Designing a nanobody against a Leptospira receiver domain

The target is a response regulator receiver domain protein from Leptospira, and the sequence used here may be just one domain of it.

Target sequence: MEKLKSDVSIHLGIFDFNMPGLSGINLIRETKKIIKNPKFKLLVLSVEDKPEIISNALFNGADAWMIKPFNNEQLIKQVTELFGSDASL

The binder is a nanobody (VHH) of 118 residues, numbered sequentially along the chain and not by an antibody scheme.

Starting design: QVQLVQSGGGLVQAGGSLRLSCAASVRGFSVLSLGWYRQAPGKQRELVADIDDDGLPDYADSGKGRFTISRDNAKNTVYLQMNRLKPEDTAVYYCHALLSNDIYRIAWGQGTQVTVSS

Structure prediction before any mutation:
Amino acid sequence: MEKLKSDVSIHLGIFDFNMPGLSGINLIRETKKIIKNPKFKLLVLSVEDKPEIISNALFNGADAWMIKPFNNEQLIKQVTELFGSDASL
Amino acid sequence: QVQLVQSGGGLVQAGGSLRLSCAASVRGFSVLSLGWYRQAPGKQRELVADIDDDGLPDYADSGKGRFTISRDNAKNTVYLQMNRLKPEDTAVYYCHALLSNDIYRIAWGQGTQVTVSS
């Protein structure tokens, strides 16, 4: 949290939640309140696959959700697509 | 590639009507749903209406019976017809798309102001 707040060049945050609950949703929401960079994208990684949990996270500030397991090629592809032509990673 | 461009909105007197439009440009994703959220000053975003990939609409209680969501597949555009508007409908209205491929993703339109005067 503090590192993301102090570095305006950060374009990607990754939250790795094993079992996100209400505290995970609150963290997503607070991160988006603090980081005002319009290019900042928040990606959630989780084994959780229930649509209502995923949808709740996306509506509360997550930009994408990846269901584990996945390989490095899948991760790189999805990060690239999340930023489209303006990716800076 | 995902872009949602909203149009419509503005100032209307109570009892009036507005139609919001959202043109979606989506490549590489399945569109699981399209819909509208709104946010009034000092409040959290709330659902207004949603339409899933089978075309089944869902309405929040606040607009039920007054609002109609629809889509035009030829134009890839979703509409929200808002009738009998009340001052409490004043908010910024956001189009959204719930998207899926190897991940789940949400896209938002830029938002449009709806102001209902008494």
């Amino acid at each position: 949290m503090e590192k993301l707040k102090s570095d305006v060049s950060i374009h990607l945050g990754i939250f790795d939640f094993n079992m996100p609950g209400l505290s995970g949703i609150n963290l997503i929401r607070e991160t988006k309140k603090i980081i005002k960079n319009p290019k900042f994208k928040l990606l959630v990684l989780s084994v959780e696959d229930k649509p209502e949990i995923i949808s709740n996270a996306l509506f509360n500030g997550a930009d994408a959700w990846m269901i584990k397991p996945f390989n490095n090629e899948q991760l790189i592809k999805q990060v690239t697509e999340l930023f489209g032509s303006d990716a800076s990673l | 590639q995902v872009q949602l461009v909203q149009s419509g909105g503005g100032l209307v007197q109570a009892g009036g009507s507005l139609r919001l439009s959202c043109a979606a440009s989506v490549r590489g994703f399945s569109v699981l749903s399209l819909g509208w959220y709104r946010q009034a000053p000092g409040k959290q975003r709330e659902l207004v209406a949603d339409i899933d990939d089978d075309g089944l609409p869902d309405y929040a209680d606040s607009g039920k019976g007054r609002f109609t969501i629809s889509r035009d597949n030829a134009k890839n555009t979703v509409y929200l017809q808002m009738n009998r508007l009340k001052p409490e409908d004043t908010a910024v209205y956001y189009c959204h798309a719930l998207l899926s491929n190897d991940i789940y993703r949400i896209a938002w339109g830029q938002g449009t102001q709806v102001t209902v005067s008494s």

The site on the target includes a helix carrying Ile54, Leu58 and Phe59, a strand running through Ala64, Trp65, Met66 and Ile67, and a second helix carrying Gln78. Both the structures and the outcomes described here come from computation, with binding judged from the scored interfaces of modelled complexes and never measured.

At the start, the binder's Tyr37, His96 and Trp108 gather around target Phe59. In CDR3, Ile106 lies against target Leu58 and Phe59, and Ile103 against target Met66 and Gln78. Binder Tyr104 rests on target Ile54 and Ile67 and forms a main-chain hydrogen bond with the backbone of target Trp65. Each variant is made from, and compared with, the best design so far, called the template. Substitutions always refer to the binder.

D102Q, in CDR3, gives a poorer predicted binder, and the starting design remains the template. Asp102 only grazes target Lys77 and Gln78, yet with glutamine the complex cannot be modelled with confidence. A weak attraction between the carboxylate and the lysine may be lost, or the longer side chain may suit the loop less well.

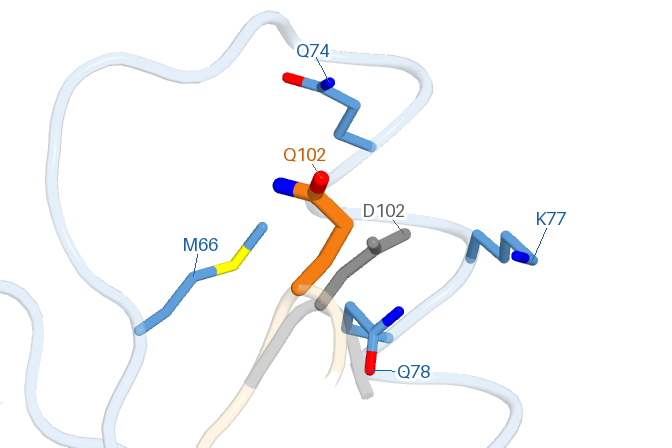
D102Q beside target Met66, Gln74, Lys77 and Gln78, with the old side chain in gray, the new one in orange and the target's residues in blue. Dashes in these pictures mark polar contacts in a single prediction; only those that persist from model to model count as bonds in the text.

D102R is also inferior by the score and is dropped. Arginine puts a long, positive side chain where aspartate brushed target Lys77, and no reliable binding mode emerges. Charge repulsion is plausible, but neutral glutamine fares poorly too, so length is the simpler shared explanation.

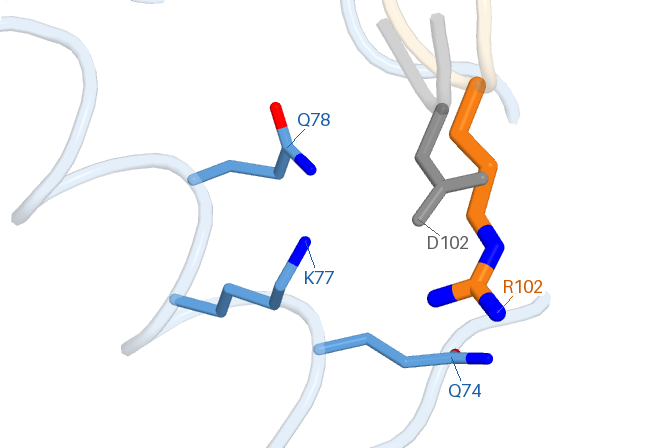
D102R near target Gln74, Lys77 and Gln78.

F29S, in CDR1, lowers the predicted binding and is not kept. Phe29 makes only a glancing contact with target Glu81, but with serine the nanobody's placement becomes uncertain. So light a contact hardly explains the result, and the ring may instead help to shape the binder's own loops.

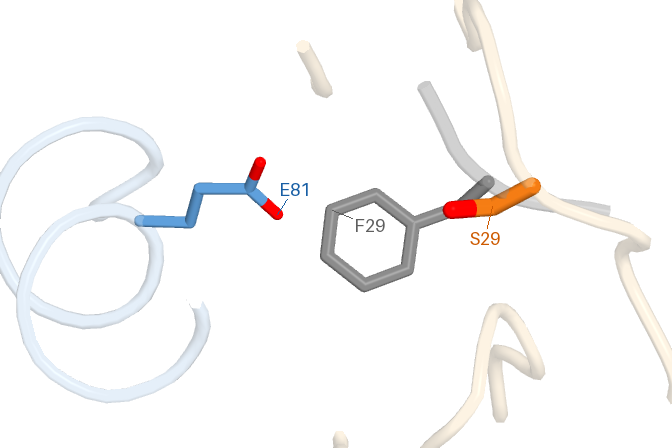
F29S with target Glu81.

S33L/N101R/D102G makes a better predicted binder and becomes the template. In CDR1, Ser33 has no stable contact, whereas Leu33 rests on target Pro51, a nonpolar ring well suited to an aliphatic partner. In CDR3, Arg101 only brushes target Gln78, as the asparagine did, and Gly102 lightly touches target Met66 and Gln78.

The nanobody also shifts on the target. Binder Arg45 now meets target Phe59, Leu98 meets target Pro51, and Tyr104 packs against target Trp65, while binder His96 and Ile106 lose hold of Phe59. Added nonpolar contact and a more flexible CDR3 could both contribute, but the gain cannot be assigned to any one substitution.

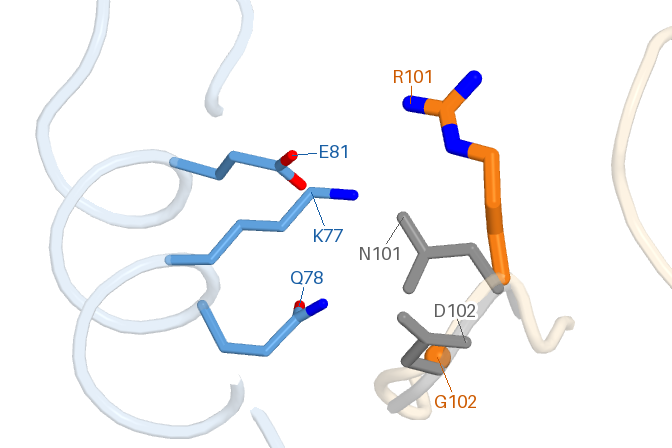
D102G and N101R near target Lys77, Gln78 and Glu81.

With R101Q/I103R/Y104R, all in CDR3, the design is a far poorer predicted binder, and the template stands. Arg101 has little contact to lose, but Ile103 lies on target Leu43, Ala64 and Gln78, and Tyr104 covers target Ile54, Trp65 and Ile67 while bonding to the strand backbone. The variant finds no dependable position on the target. Placing charged arginines on this largely nonpolar surface is a likely cause, though the substitutions are not separated.

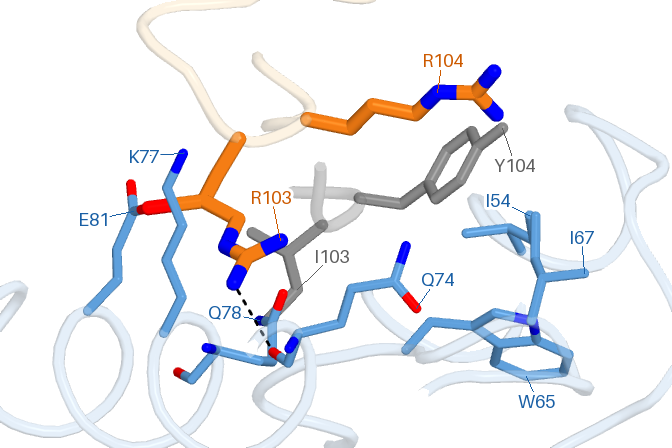
Y104R and I103R with target Ile54, Trp65, Ile67, Lys77, Gln78 and Glu81.

I106L, in CDR3, is superior by the score and is carried forward. Ile106 reaches only target Leu58 in the template, whereas leucine reaches Phe59 as well. The two side chains are isomers, so the gain probably comes from shape, with leucine branching farther from the backbone and fitting this helix face better. The improvement comes even though binder Arg105 loses its contact with target Ala64 and its hydrogen bond to the backbone of target Asp63.

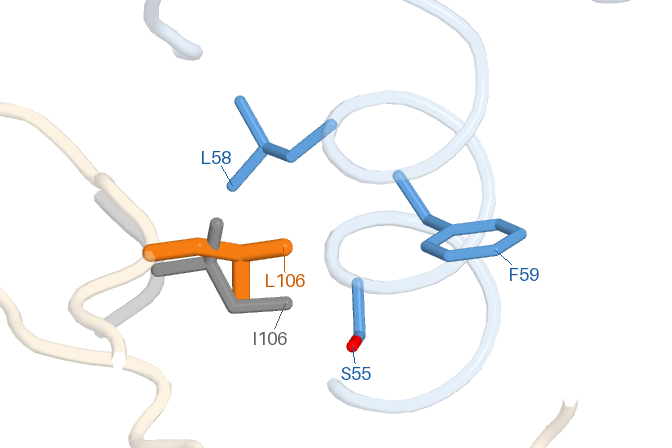
I106L against target Ser55, Leu58 and Phe59.

I103T leaves the predicted binding about the same, so isoleucine stays. Threonine keeps the contacts with target Ala64 and Gln78 and exchanges Leu43 for Trp65 and Met66. Binder Arg105 also gains a hydrogen bond to the backbone of target Ala87. Position 103 appears to tolerate a smaller, partly polar side chain, perhaps because it borders the polar Gln78.

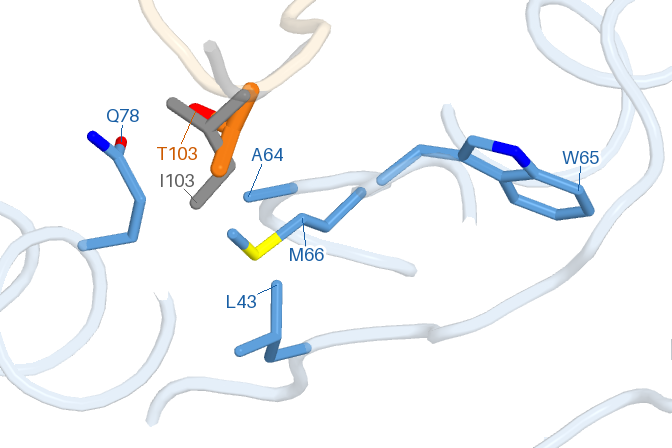
I103T among target Leu43, Ala64, Trp65, Met66 and Gln78.

L33F/G102W/R105Y is far inferior by the score and is discarded. In the template, Leu33 sits on target Pro51, Gly102 skims target Met66 and Gln78, and Arg105 lies against target Leu82. With aromatic rings at all of these positions, no trustworthy complex is predicted. Crowding or the loss of glycine's backbone freedom may be responsible, but the individual effects are unknown.

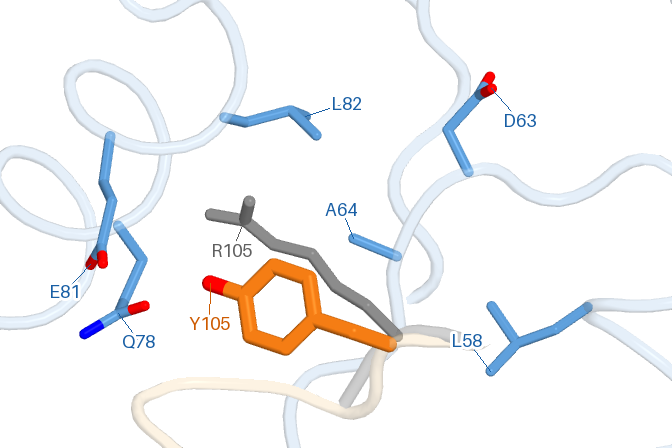
R105Y, with the variant laid onto the template's pose, near target Leu58, Asp63, Ala64, Gln78, Glu81 and Leu82.

L33F/Y104D/L106V yields a much poorer predicted binder and is set aside. The template's contacts at target Pro51, at the strand and at Leu58 and Phe59 give way to an uncertain pose. Aspartate at 104 would put a charge between target Ile54 and Ile67, valine at 106 has less reach than leucine, and phenylalanine again adds bulk at 33. Any of these could do the damage.

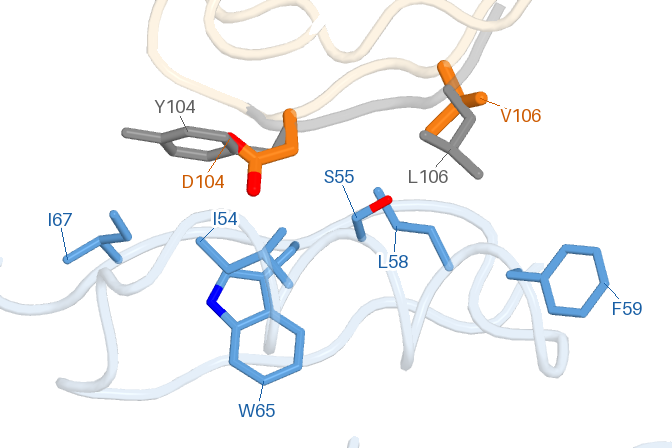
Y104D and L106V, superimposed on the template's pose, with target Ile54, Ser55, Leu58, Phe59, Trp65 and Ile67.

L98F, in CDR3, is by itself far inferior by the score, and leucine is retained. Leu98 packs against target Pro51, while the phenylalanine variant cannot be placed reliably. Both residues are hydrophobic, which suggests that the space beside this helix is too tight or wrongly shaped for a rigid ring.

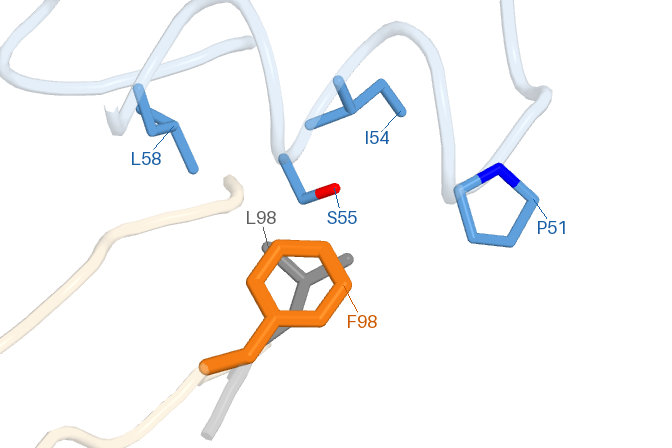
L98F beside target Pro51, Ile54, Ser55 and Leu58.

L33W produces a poorer predicted binder, leaving the template unchanged. Tryptophan keeps leucine's contact with target Pro51 and extends to Glu52 and Ser55. Touching more of the target is not necessarily an advantage. These added neighbors are polar, and covering them with a large ring may cost solvation without returning much.

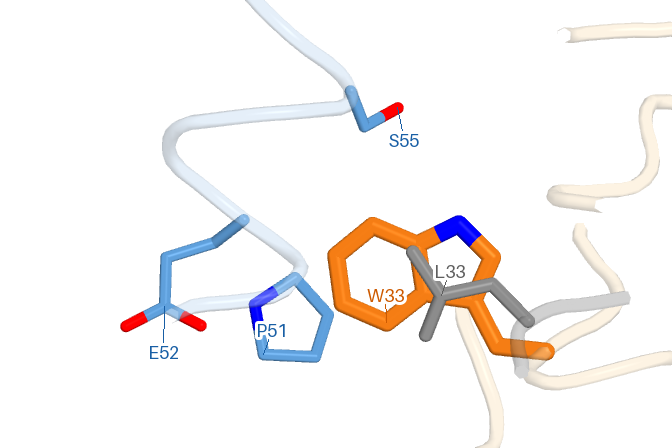
L33W with target Pro51, Glu52 and Ser55.

Y104M is about level with the template by the score and is not adopted. Methionine lies on target Ile54, Trp65 and Ile67 just as tyrosine does, and the main-chain hydrogen bond to Trp65 survives. The ring and hydroxyl therefore seem dispensable, provided that a sizeable, mostly nonpolar side chain covers the patch. This fits the poor showing of the variants containing arginine or aspartate here.

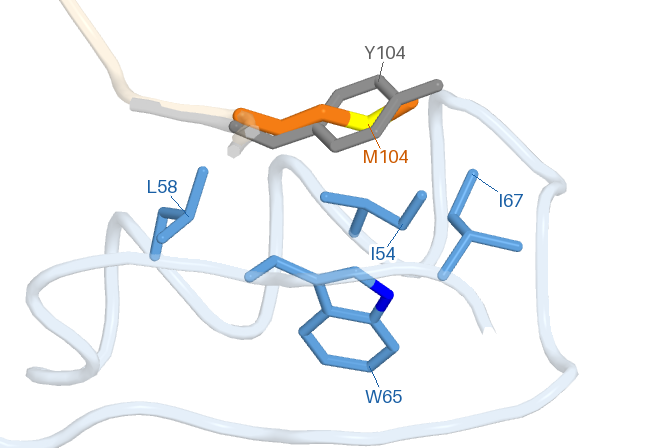
Y104M against target Ile54, Leu58, Trp65 and Ile67.

L99V, in CDR3, gives a better predicted binder and is the new template. Leu99 has no lasting contact, but valine meets Leu89 at the target's C-terminal end. Binder Arg105 also regains target Ala64 and hydrogen-bonds to the backbone of target Ala87. Since a shorter side chain gains contact, the likely explanation is a small rearrangement that lets the target's tail settle against CDR3.

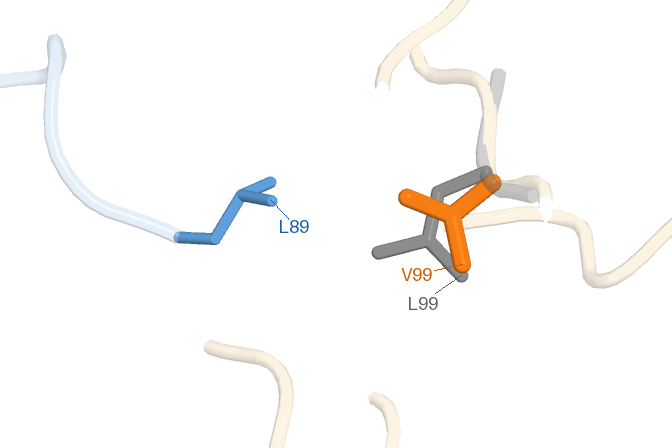
L99V with target Leu89.

L33F/R101P/I103V is a far poorer predicted binder and goes no further. In the current template, Arg101 forms a salt bridge with target Glu81, Ile103 lies on target Ala64, Met66 and Gln78, and Leu33 still covers target Pro51. The variant has no well-defined binding mode. Proline cannot make the salt bridge and restricts the backbone, while valine shortens the side chain at 103. Phenylalanine at 33 has now recurred in strongly disfavored variants, but always with other changes, so its role is unproven.

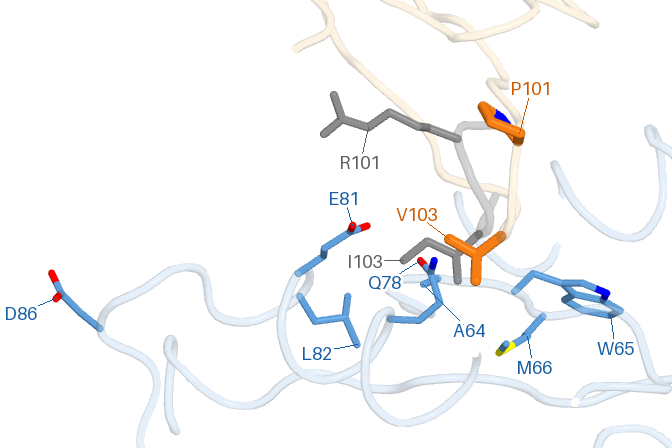
I103V and R101P near target Ala64, Trp65, Met66, Gln78, Glu81 and Leu82.

L98Y falls far below the template by the score and is rejected. Leu98 now touches both Pro51 and Ile54 of the target, and with tyrosine the model no longer settles on a convincing complex. Phenylalanine behaves the same way, pointing to the ring's bulk more than to the hydroxyl.

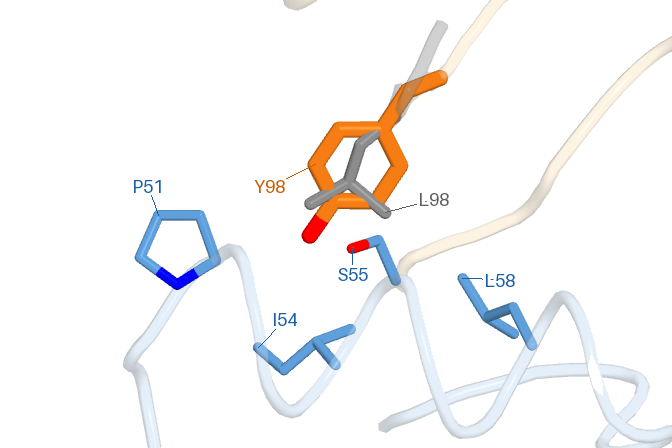
L98Y beside target Pro51, Ile54, Ser55 and Leu58.

L32V/L56T/I103L is superior by the score and takes over as the template. In CDR1, Val32 reaches target Pro51, where Leu32 had no persistent contact. Position 56, in CDR2, stays clear of the target with either residue. Leu103 keeps isoleucine's contacts with target Ala64, Met66 and Gln78, adds Leu82, and makes a hydrogen bond to Gln78 involving the backbone. A closer fit at 32 and 103 is a reasonable reading, though no substitution is tested alone.

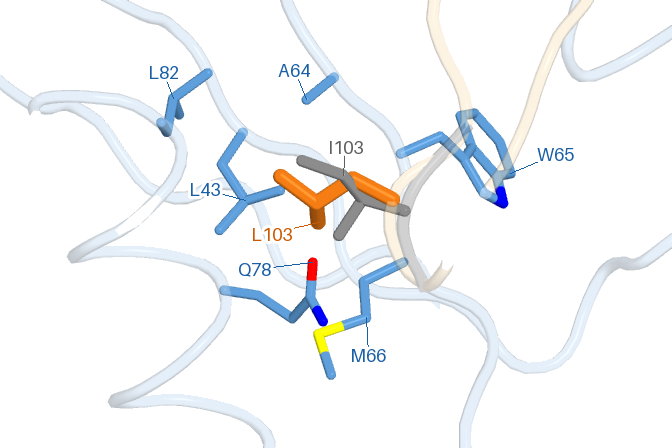
I103L among target Leu43, Ala64, Trp65, Met66, Gln78 and Leu82.

G55L, in CDR2, makes little difference to the predicted binding, and glycine stays. Neither residue engages the target. Binder Arg105 picks up a contact with target Leu82, with no evident benefit.

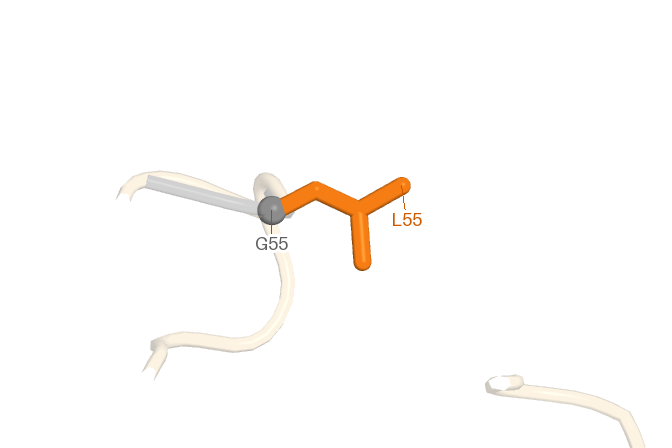
G55L, with no target residue close enough to be drawn.

F29W/G102Y/R105K is a much poorer predicted binder, so the template is kept. Binder Phe29 by now rests on target Leu89, and tryptophan loses that contact. Tyr102 packs against target Gln78, which glycine only skims. Arg105 lies on target Ala64 and Leu89 and bonds to the Ala87 backbone, whereas lysine hydrogen-bonds to target Ser85 instead. Binder Val2 and Val99 also let go of Leu89, and Leu103 loses its hydrogen bond to Gln78. Release of the target's tail probably accounts for much of the decline, though which substitution triggers it is unresolved.

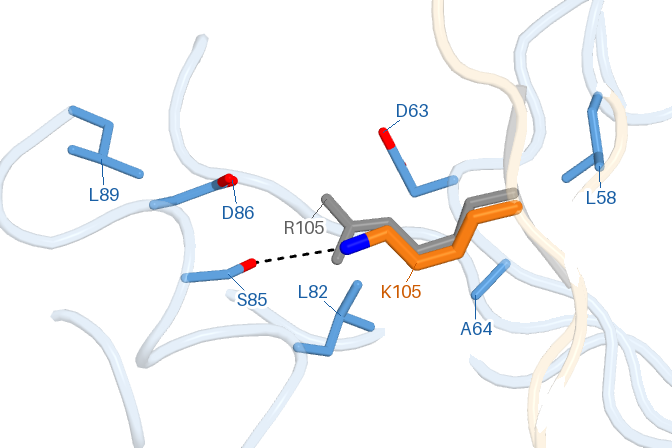
R105K near target Asp63, Ala64, Leu82, Ser85, Asp86 and Leu89.

The best design overall is the template established by L32V/L56T/I103L. It carries L32V/S33L/L56T/L99V/N101R/D102G/I103L/I106L relative to the start, is a far better predicted binder, and has a confidently modelled interface.

Final design: QVQLVQSGGGLVQAGGSLRLSCAASVRGFSVVLLGWYRQAPGKQRELVADIDDDGTPDYADSGKGRFTISRDNAKNTVYLQMNRLKPEDTAVYYCHALVSRGLYRLAWGQGTQVTVSS

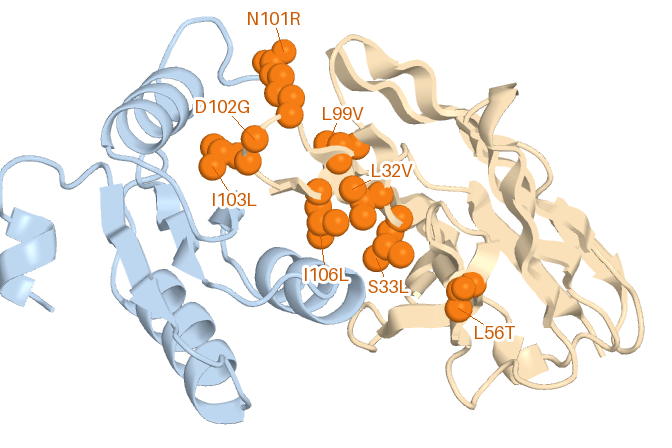
The whole final complex, with the target in pale blue, the binder in pale orange and the side chains that differ from the start as orange spheres.

For this target, the predictions favor well-fitted nonpolar side chains along the first helix and the neighboring strand. Binder Val32, Leu33 and Leu98 surround target Pro51. Leucine at 106 covers target Ser55, Leu58 and Phe59, with the framework's Tyr37, Arg45 and Trp108 also meeting Phe59. Position 104 takes tyrosine or methionine over target Ile54, Trp65 and Ile67, with its main chain bonded to the strand. Position 103 suits a medium-sized, uncharged residue, with leucine in the best design reaching from the strand to target Leu82.

Toward the target's C-terminus, the favored arrangement has binder Val2, Phe29 and Val99 against target Leu89, Arg105 bonded to the backbone of target Ala87, and Arg101 paired with target Glu81, next to a glycine at 102. The predictions argue against aromatic rings at 98, tryptophan at 33, long side chains at 102 and, on the starting design, serine at 29. Less certainly, because the evidence comes from combined substitutions, they disfavor phenylalanine at 33, charges at 103 or 104, proline at 101 and replacing Arg105.